Designing a nanobody against a DUF721 protein

The target is a DUF721 domain-containing protein from Thermotogota.

Target sequence: MKELREILDELARRNKLFLQIKSRMVLREWERIVGEHVARHTTPFINGNTLVITCDDPIWLMEISFFKDEIKRKFNDLAGIEIVKKVVLKRR

Starting nanobody, numbered sequentially rather than by an antibody scheme: QVQLVETGGGLVQPGGSLRLSCTASGFTVSTNTMTWYRQAPGKQRELVAVISSTEDRTNYTDSVRGRFTISRDNTKNMVYLQMNSLKPEDTAVYYCNVFPSDSWGQGTQVTVSS

In silico complex, binder last:
Amino acid sequence: MKELREILDELARRNKLFLQIKSRMVLREWERIVGEHVARHTTPFINGNTLVITCDDPIWLMEISFFKDEIKRKFNDLAGIEIVKKVVLKRR
Amino acid sequence: QVQLVETGGGLVQPGGSLRLSCTASGFTVSTNTMTWYRQAPGKQRELVAVISSTEDRTNYTDSVRGRFTISRDNTKNMVYLQMNSLKPEDTAVYYCNVFPSDSWGQGTQVTVSS
Repeated sequence: MKELREILDELARRNKLFLQIKSRMVLREWERIVGEHVARHTTPFINGNTLVITCDDPIWLMEISFFKDEIKRKFNDLAGIEIVKKVVLKRR
Repeated sequence: QVQLVETGGGLVQPGGSLRLSCTASGFTVSTNTMTWYRQAPGKQRELVAVISSTEDRTNYTDSVRGRFTISRDNTKNMVYLQMNSLKPEDTAVYYCNVFPSDSWGQGTQVTVSS
């Protein structure tokens, strides 16, 4: 019989995998979240509970910074659960 | 079909005030993040002000903070930009928009000149 700790670790790993799969599914809809124009200038990825948005244009980085909270909200709404807790912008 | 019509622009002296209006159709202003942008001749369109879909939180680009106020009237499906202490560098065509739409209206011209 597995120890309680081993059972809890297994459940945590399954939940982590589910969130990773769900995150990739939502990221396929990036254009729906940020629009075609922003999507063309950005590359998103999830690192833990952080949505990292990379962009090589400093003008677009500044503009996107005004929408961080809205992007987080739209991402989590599309996911149906809270995956993203923080949005970080990085220059590519 | 998303449509945005900007009005209220005009010619004003430095230090003057204008109130821009944006009439939205095809979507509900109250559930969307609304924006004002401006574009001066020969420059890229720049974000001026944002009002969030929740709690009416606002944000502004540094050059207008303290002088401009974005607001909305959800019963009229309208967005406003109150512009005070206008400066010549505020001269531009002003556009409202809804995040994340790439559809733009014709805008309204604001000219600040002696």

All structures and binding changes described here are computed predictions, not experimental observations.

The first candidate makes three mutations in the binder: T33→F, T35→L and N59→F. Both threonines, in the CDR1 loop, rest on target F67, and T33 also hydrogen-bonds to target E70, while N59 in CDR2 touches target F66. Predicted binding is greatly reduced from that of the starting design. No reliable bound arrangement emerges, perhaps because the larger side chains crowd the interface.

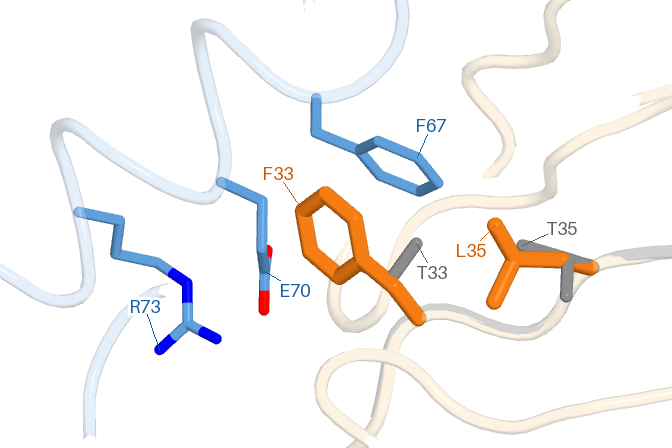
Binder mutations T33→F and T35→L are laid onto the earlier pose, with old side chains gray, new ones orange, and target F67, E70 and R73 blue. In every panel, a dashed line is a polar contact in that particular model; the text follows the consensus of the predictions, so the two can differ.

Next comes F99→Y in CDR3, where the phenylalanine lies against target F67, E70, I71 and K74. Predicted binding is reduced. The binder's placement becomes uncertain, but the added hydroxyl may be poorly accommodated among the nonpolar parts of these side chains.

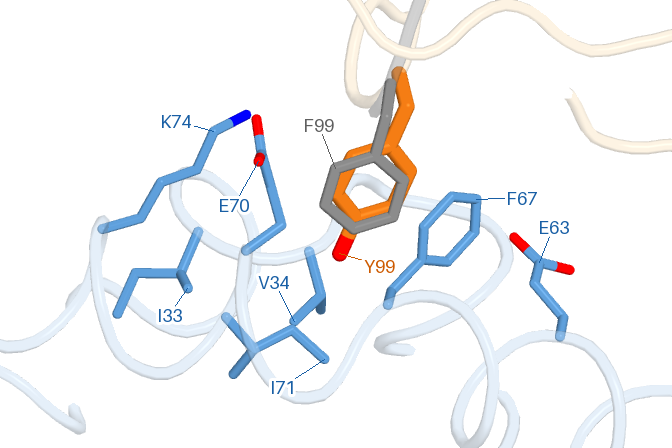
Binder mutation F99→Y is shown with target F67, E70, I71 and K74.

Another candidate combines T35→L, V50→A and N59→I. The original residues cover two target rings: binder T35 touches F67, binder N59 touches F66, and V50 in CDR2 touches both. The result is a large reduction in predicted binding. There is no dependable pose to inspect, though trimming the valine plausibly leaves the rings less well covered.

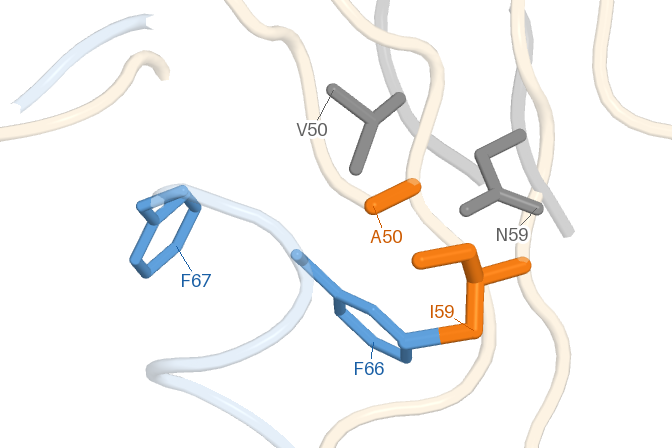
Binder mutations V50→A and N59→I appear beside target F66 and F67.

S53→E, F99→W and P100→D are tried together. In CDR2, S53 hydrogen-bonds to target E70. In CDR3, F99 meets the patch around target I71, and P100 sits against target V34 and G35. Predicted binding is sharply reduced, and the model cannot place the binder with confidence. New negative charges near an acidic residue and a nonpolar surface could be costly, but the three effects cannot be separated.

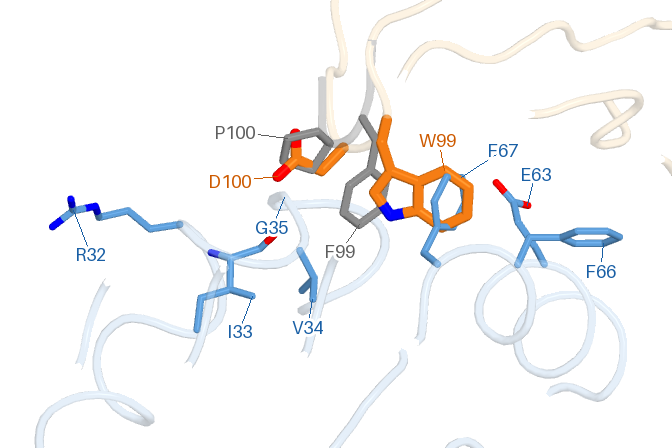
Binder mutations F99→W and P100→D are overlaid on the earlier pose near target I33, V34, G35 and F67.

The next candidate pairs F99→W with D102→Y, both in CDR3. F99 contacts target F67, E70, I71 and K74. D102 touches target H37 and hydrogen-bonds to its backbone, but lies near the like charge of target E36. Predicted binding is improved, and this candidate replaces the starting design as the running best.

Binder W99 meets the same four residues with a broader ring, and Y102 rests on target H37 and W60. Binder S52 gains hydrogen bonds to target E70 and R73, while binder V50 loses target F66. Added aromatic surface and relief of charge repulsion probably help, though neither mutation is tested alone.

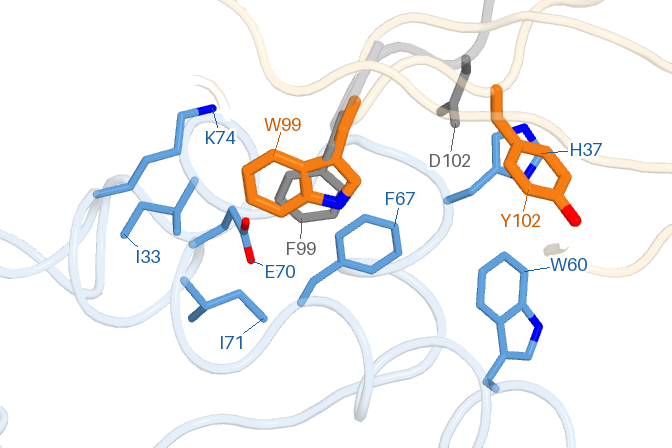
Binder mutations F99→W and D102→Y are shown with target H37, W60, F67, E70, I71 and K74.

Three CDR2 mutations follow: V50→W, T54→P and E55→D. V50 now touches only target F67, T54 grazes target R73, and E55 has no lasting contact. Predicted binding is improved, so all three enter the running best. Binder W50 spans target F66 and F67, while positions 54 and 55 remain peripheral. The backbone of binder S53 gains a hydrogen bond to target R73, and binder Y102 now presses against target E63. Covering both target rings is a plausible source of the gain, but proline may also help by stiffening the loop.

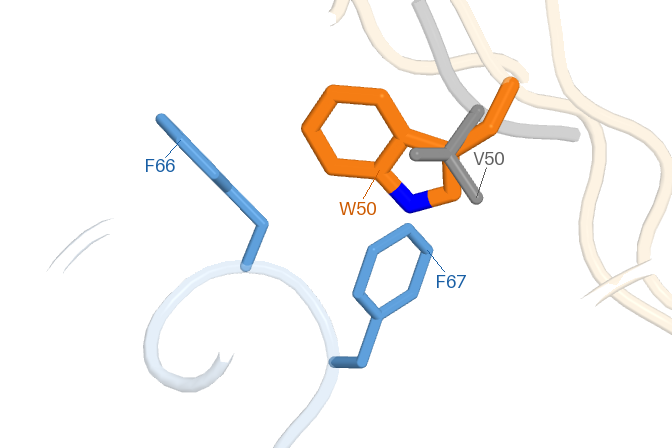
Binder mutation V50→W is drawn with target F66 and F67.

T35→I, W50→S and P100→L alter one residue in each binder loop. T35 contacts target F67, W50 covers target F66 and F67, and P100 meets target V34 and G35. Predicted binding is greatly reduced. No clear pose results, so the cause is uncertain, although serine could hardly replace tryptophan's broad surface.

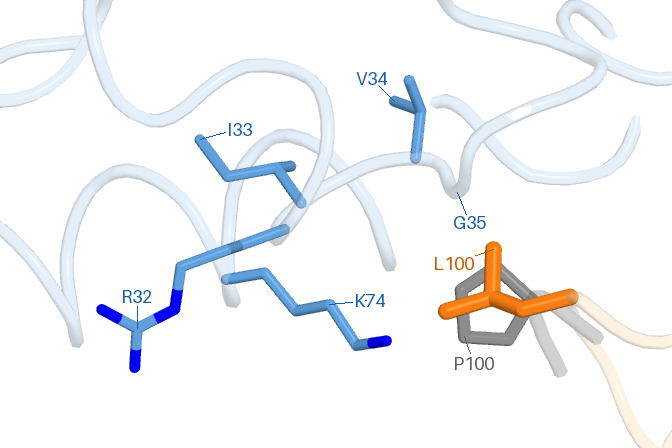
Binder mutation P100→L appears near target I33, V34 and G35.

P100→V alone replaces the CDR3 proline lying against target V34 and G35. This strongly reduces predicted binding and leaves the complex ill defined. Valine is also small and nonpolar, which suggests that proline's ring shape or its restraint on the backbone is what matters.

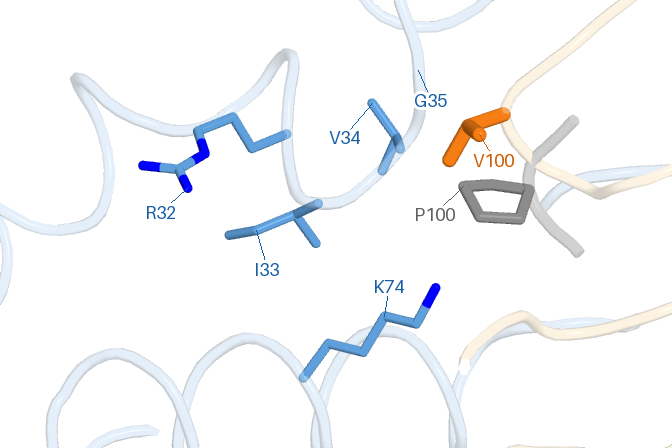
Binder mutation P100→V is shown beside target I33, V34 and G35.

The following candidate carries D55→N and Y102→I. Binder D55 has no persistent partner, whereas Y102 touches target H37, V38, W60 and E63 and hydrogen-bonds to the last. Predicted binding is reduced. Binder N55 still makes no stable contact and I102 keeps only target H37, so losing tyrosine's reach and hydroxyl is the likelier cause.

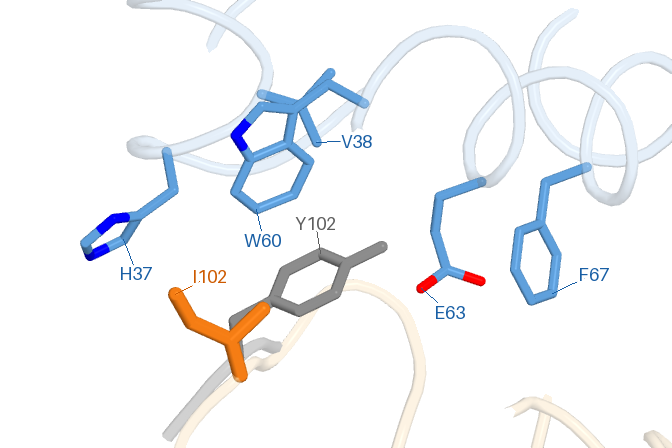
Binder mutation Y102→I is drawn among target H37, V38, W60 and E63.

T33→S and P54→N change a CDR1 threonine that touches and hydrogen-bonds to target E70, and a CDR2 proline that brushes target R73. A large reduction in predicted binding follows. Binder S33 keeps the hydrogen bond but loses the packing, and N54 has no regular contact. Binder S52 loses its bond to target E70, though binder S53 gains one to target R73. The missing methyl group, a looser loop, or both may be responsible.

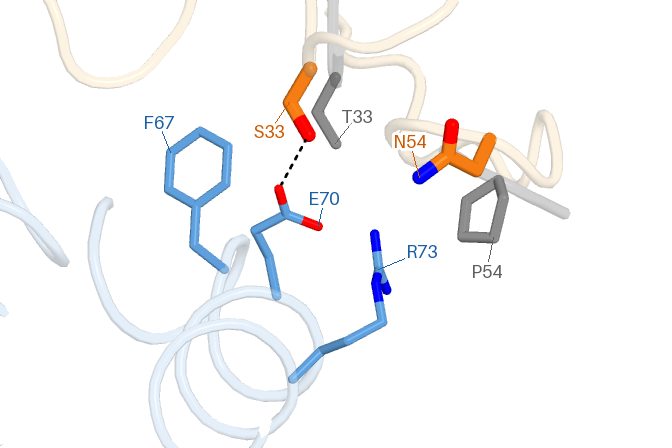
Binder mutations T33→S and P54→N appear with target F67, E70 and R73.

W99→V exchanges the CDR3 ring that rests on target F67, E70, I71 and K74 for a short branched side chain. Predicted binding is greatly reduced. The binder has no convincing placement, presumably because valine cannot span this patch.

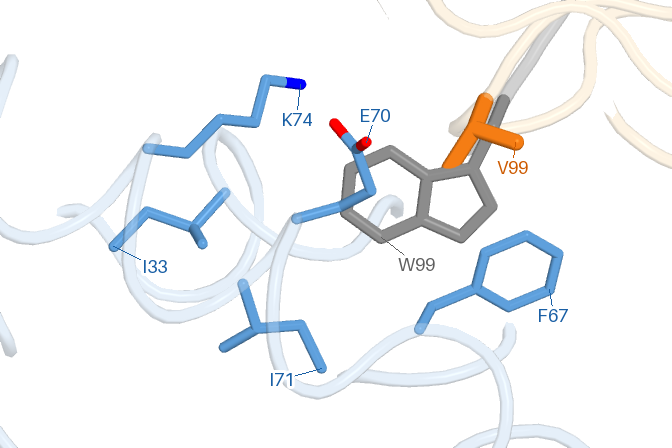
Binder mutation W99→V is laid onto the earlier pose beside target F67, E70, I71 and K74.

Next are S53→T, P100→L and Y102→T. Binder S53 bonds through its backbone to target R73, P100 touches target V34 and G35, and Y102 contacts target H37, V38, W60 and E63. Together the mutations sharply reduce predicted binding. Binder T53 preserves the backbone bond, but L100 retains only target V34, and T102 loses steady contact altogether. The damage therefore seems to lie in CDR3.

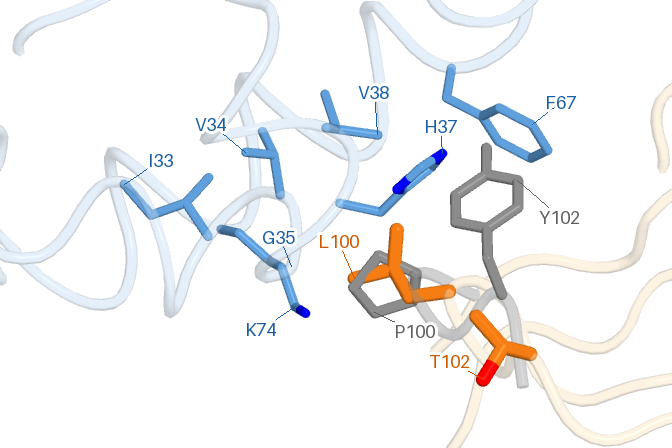
Binder mutations P100→L and Y102→T are shown with target V34, G35, H37 and V38.

T33→V swaps a hydroxyl for a methyl on the CDR1 residue that both touches and hydrogen-bonds to target E70. Predicted binding is improved, making this the running best. Binder V33 still lies against the glutamate, which now accepts a hydrogen bond from binder W50. Threonine's compact branched shape thus appears more useful than its hydroxyl, at least when another donor is available.

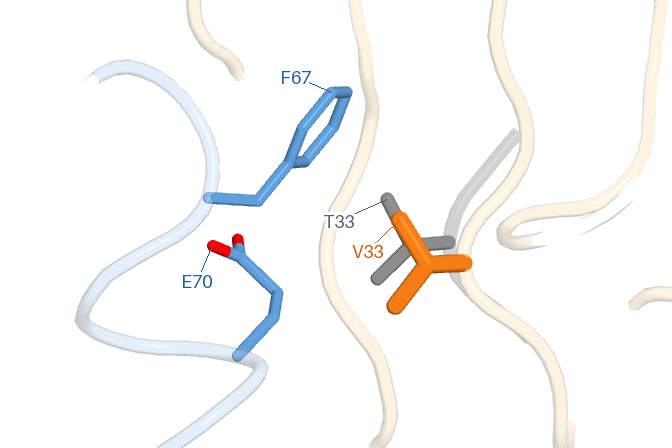
Binder mutation T33→V is drawn beside target F67 and E70.

V33→H then puts a ring in place of the binder valine resting on target E70. Predicted binding is strongly reduced. Histidine keeps that contact, but the binder shifts. Despite some new packing elsewhere, binder W50 and S52 lose their hydrogen bonds to target E70, and binder S53 loses its bond to target R73. The ring is probably too bulky for this network.

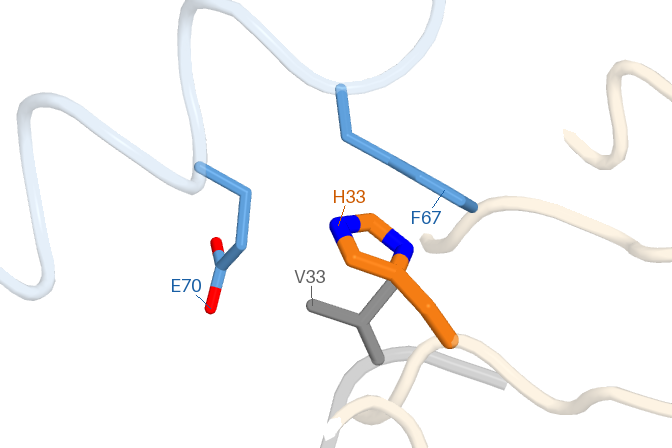
Binder mutation V33→H appears with target F67 and E70.

W99→L puts leucine at the CDR3 position contacting target F67, E70, I71 and K74. The reduction in predicted binding is large. The pose changes, with L99 now meeting target V38, E63, I64 and F67. Binder T31 and N32 form new hydrogen bonds around target E36 and H37, but binder V33, T35 and Y37 lose their packing. Hydrophobicity alone seems insufficient here, and a broad ring may hold the binder in register.

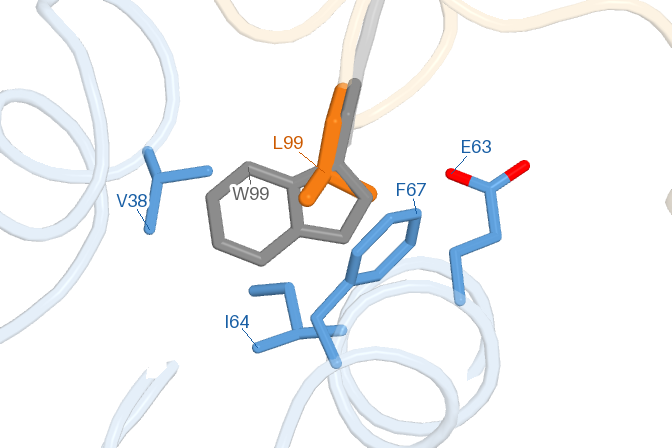
Binder mutation W99→L is shown with target V38, E63, I64 and F67, with the old binder laid onto the new pose.

N59→L changes a CDR2 residue that now only skims target E70. Predicted binding is greatly reduced. Binder L59 reaches target F66, but binder W50 loses that ring and trades its hydrogen bond to target E70 for packing. Binder S52 also loses its bond to that glutamate. Leucine may compete with the tryptophan, gaining a contact at the expense of better ones.

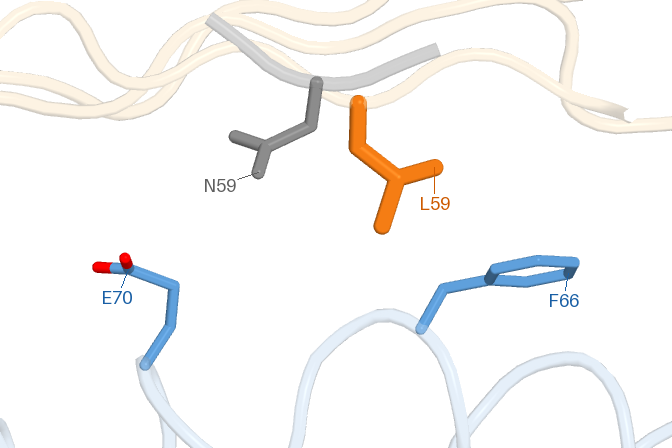
Binder mutation N59→L is drawn with target F66 and E70.

Another candidate combines S52→K, W99→H and Y102→F. Binder S52 hydrogen-bonds to target E70, W99 covers the patch around target I71, and Y102 touches target H37, W60 and E63, bonding to the last. Predicted binding is sharply reduced, with no trustworthy pose. A long lysine, a smaller polar ring and a missing hydroxyl could each contribute.

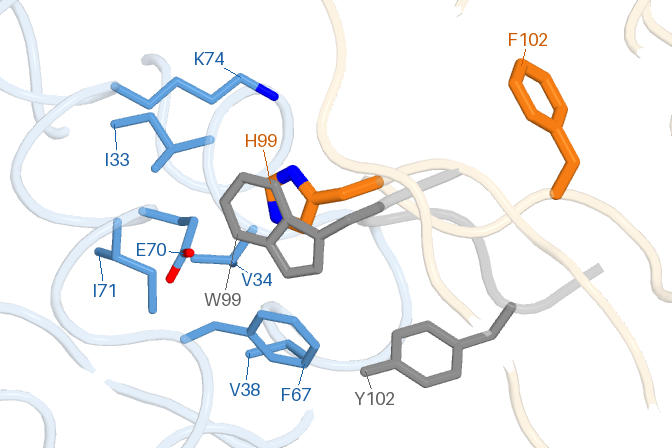
Binder mutations W99→H and Y102→F are overlaid on the earlier pose near target V38, F67, E70, I71 and K74.

The best design overall carries T33→V, V50→W, T54→P, E55→D, F99→W and D102→Y. Its predicted binding is greatly improved over the start, and its interface is modelled with confidence.

Final sequence: QVQLVETGGGLVQPGGSLRLSCTASGFTVSTNVMTWYRQAPGKQRELVAWISSPDDRTNYTDSVRGRFTISRDNTKNMVYLQMNSLKPEDTAVYYCNVWPSYSWGQGTQVTVSS

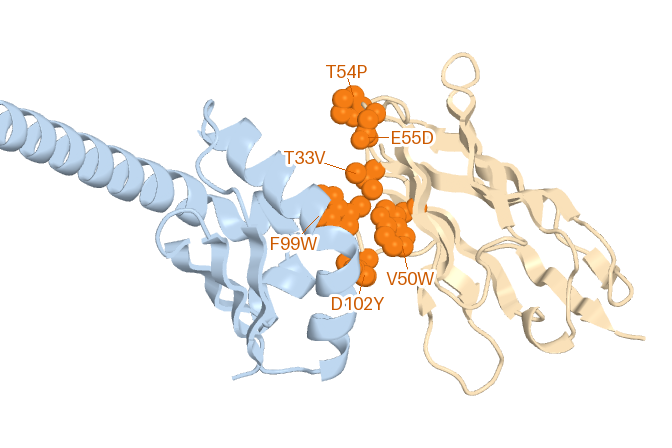
The whole final complex is shown with the target pale blue, the binder pale orange, and side chains that differ from the start as orange spheres.

Against this target, the predictions favor broad aromatic side chains on a mostly helical surface. Binder W99 covers target F67, E70, I71 and K74, binder W50 spans target F66 and F67, and binder Y102 reaches target H37, W60 and E63. Single mutations give the clearest support for a large aromatic at binder position 99, proline at 100 against target V34 and G35, and a compact valine at 33.

The favored design also supplies partners for the target's charged residues. Target E70 accepts hydrogen bonds from binder W50 and S52, and target E63 from binder Y102 and framework Y37. Target R73 meets the backbone of binder S53 and forms a salt bridge with binder D55, although that bridge's contribution is untested.

The predictions disfavor small or aliphatic residues at binder position 99, replacing P100, shortening Y102, rings at 33 and leucine at 59. Binder T35 is changed only in combinations, all with reduced predicted binding, so keeping it is the cautious choice. Extra hydrophobic contact appears to help only when the surrounding packing and hydrogen bonds largely survive.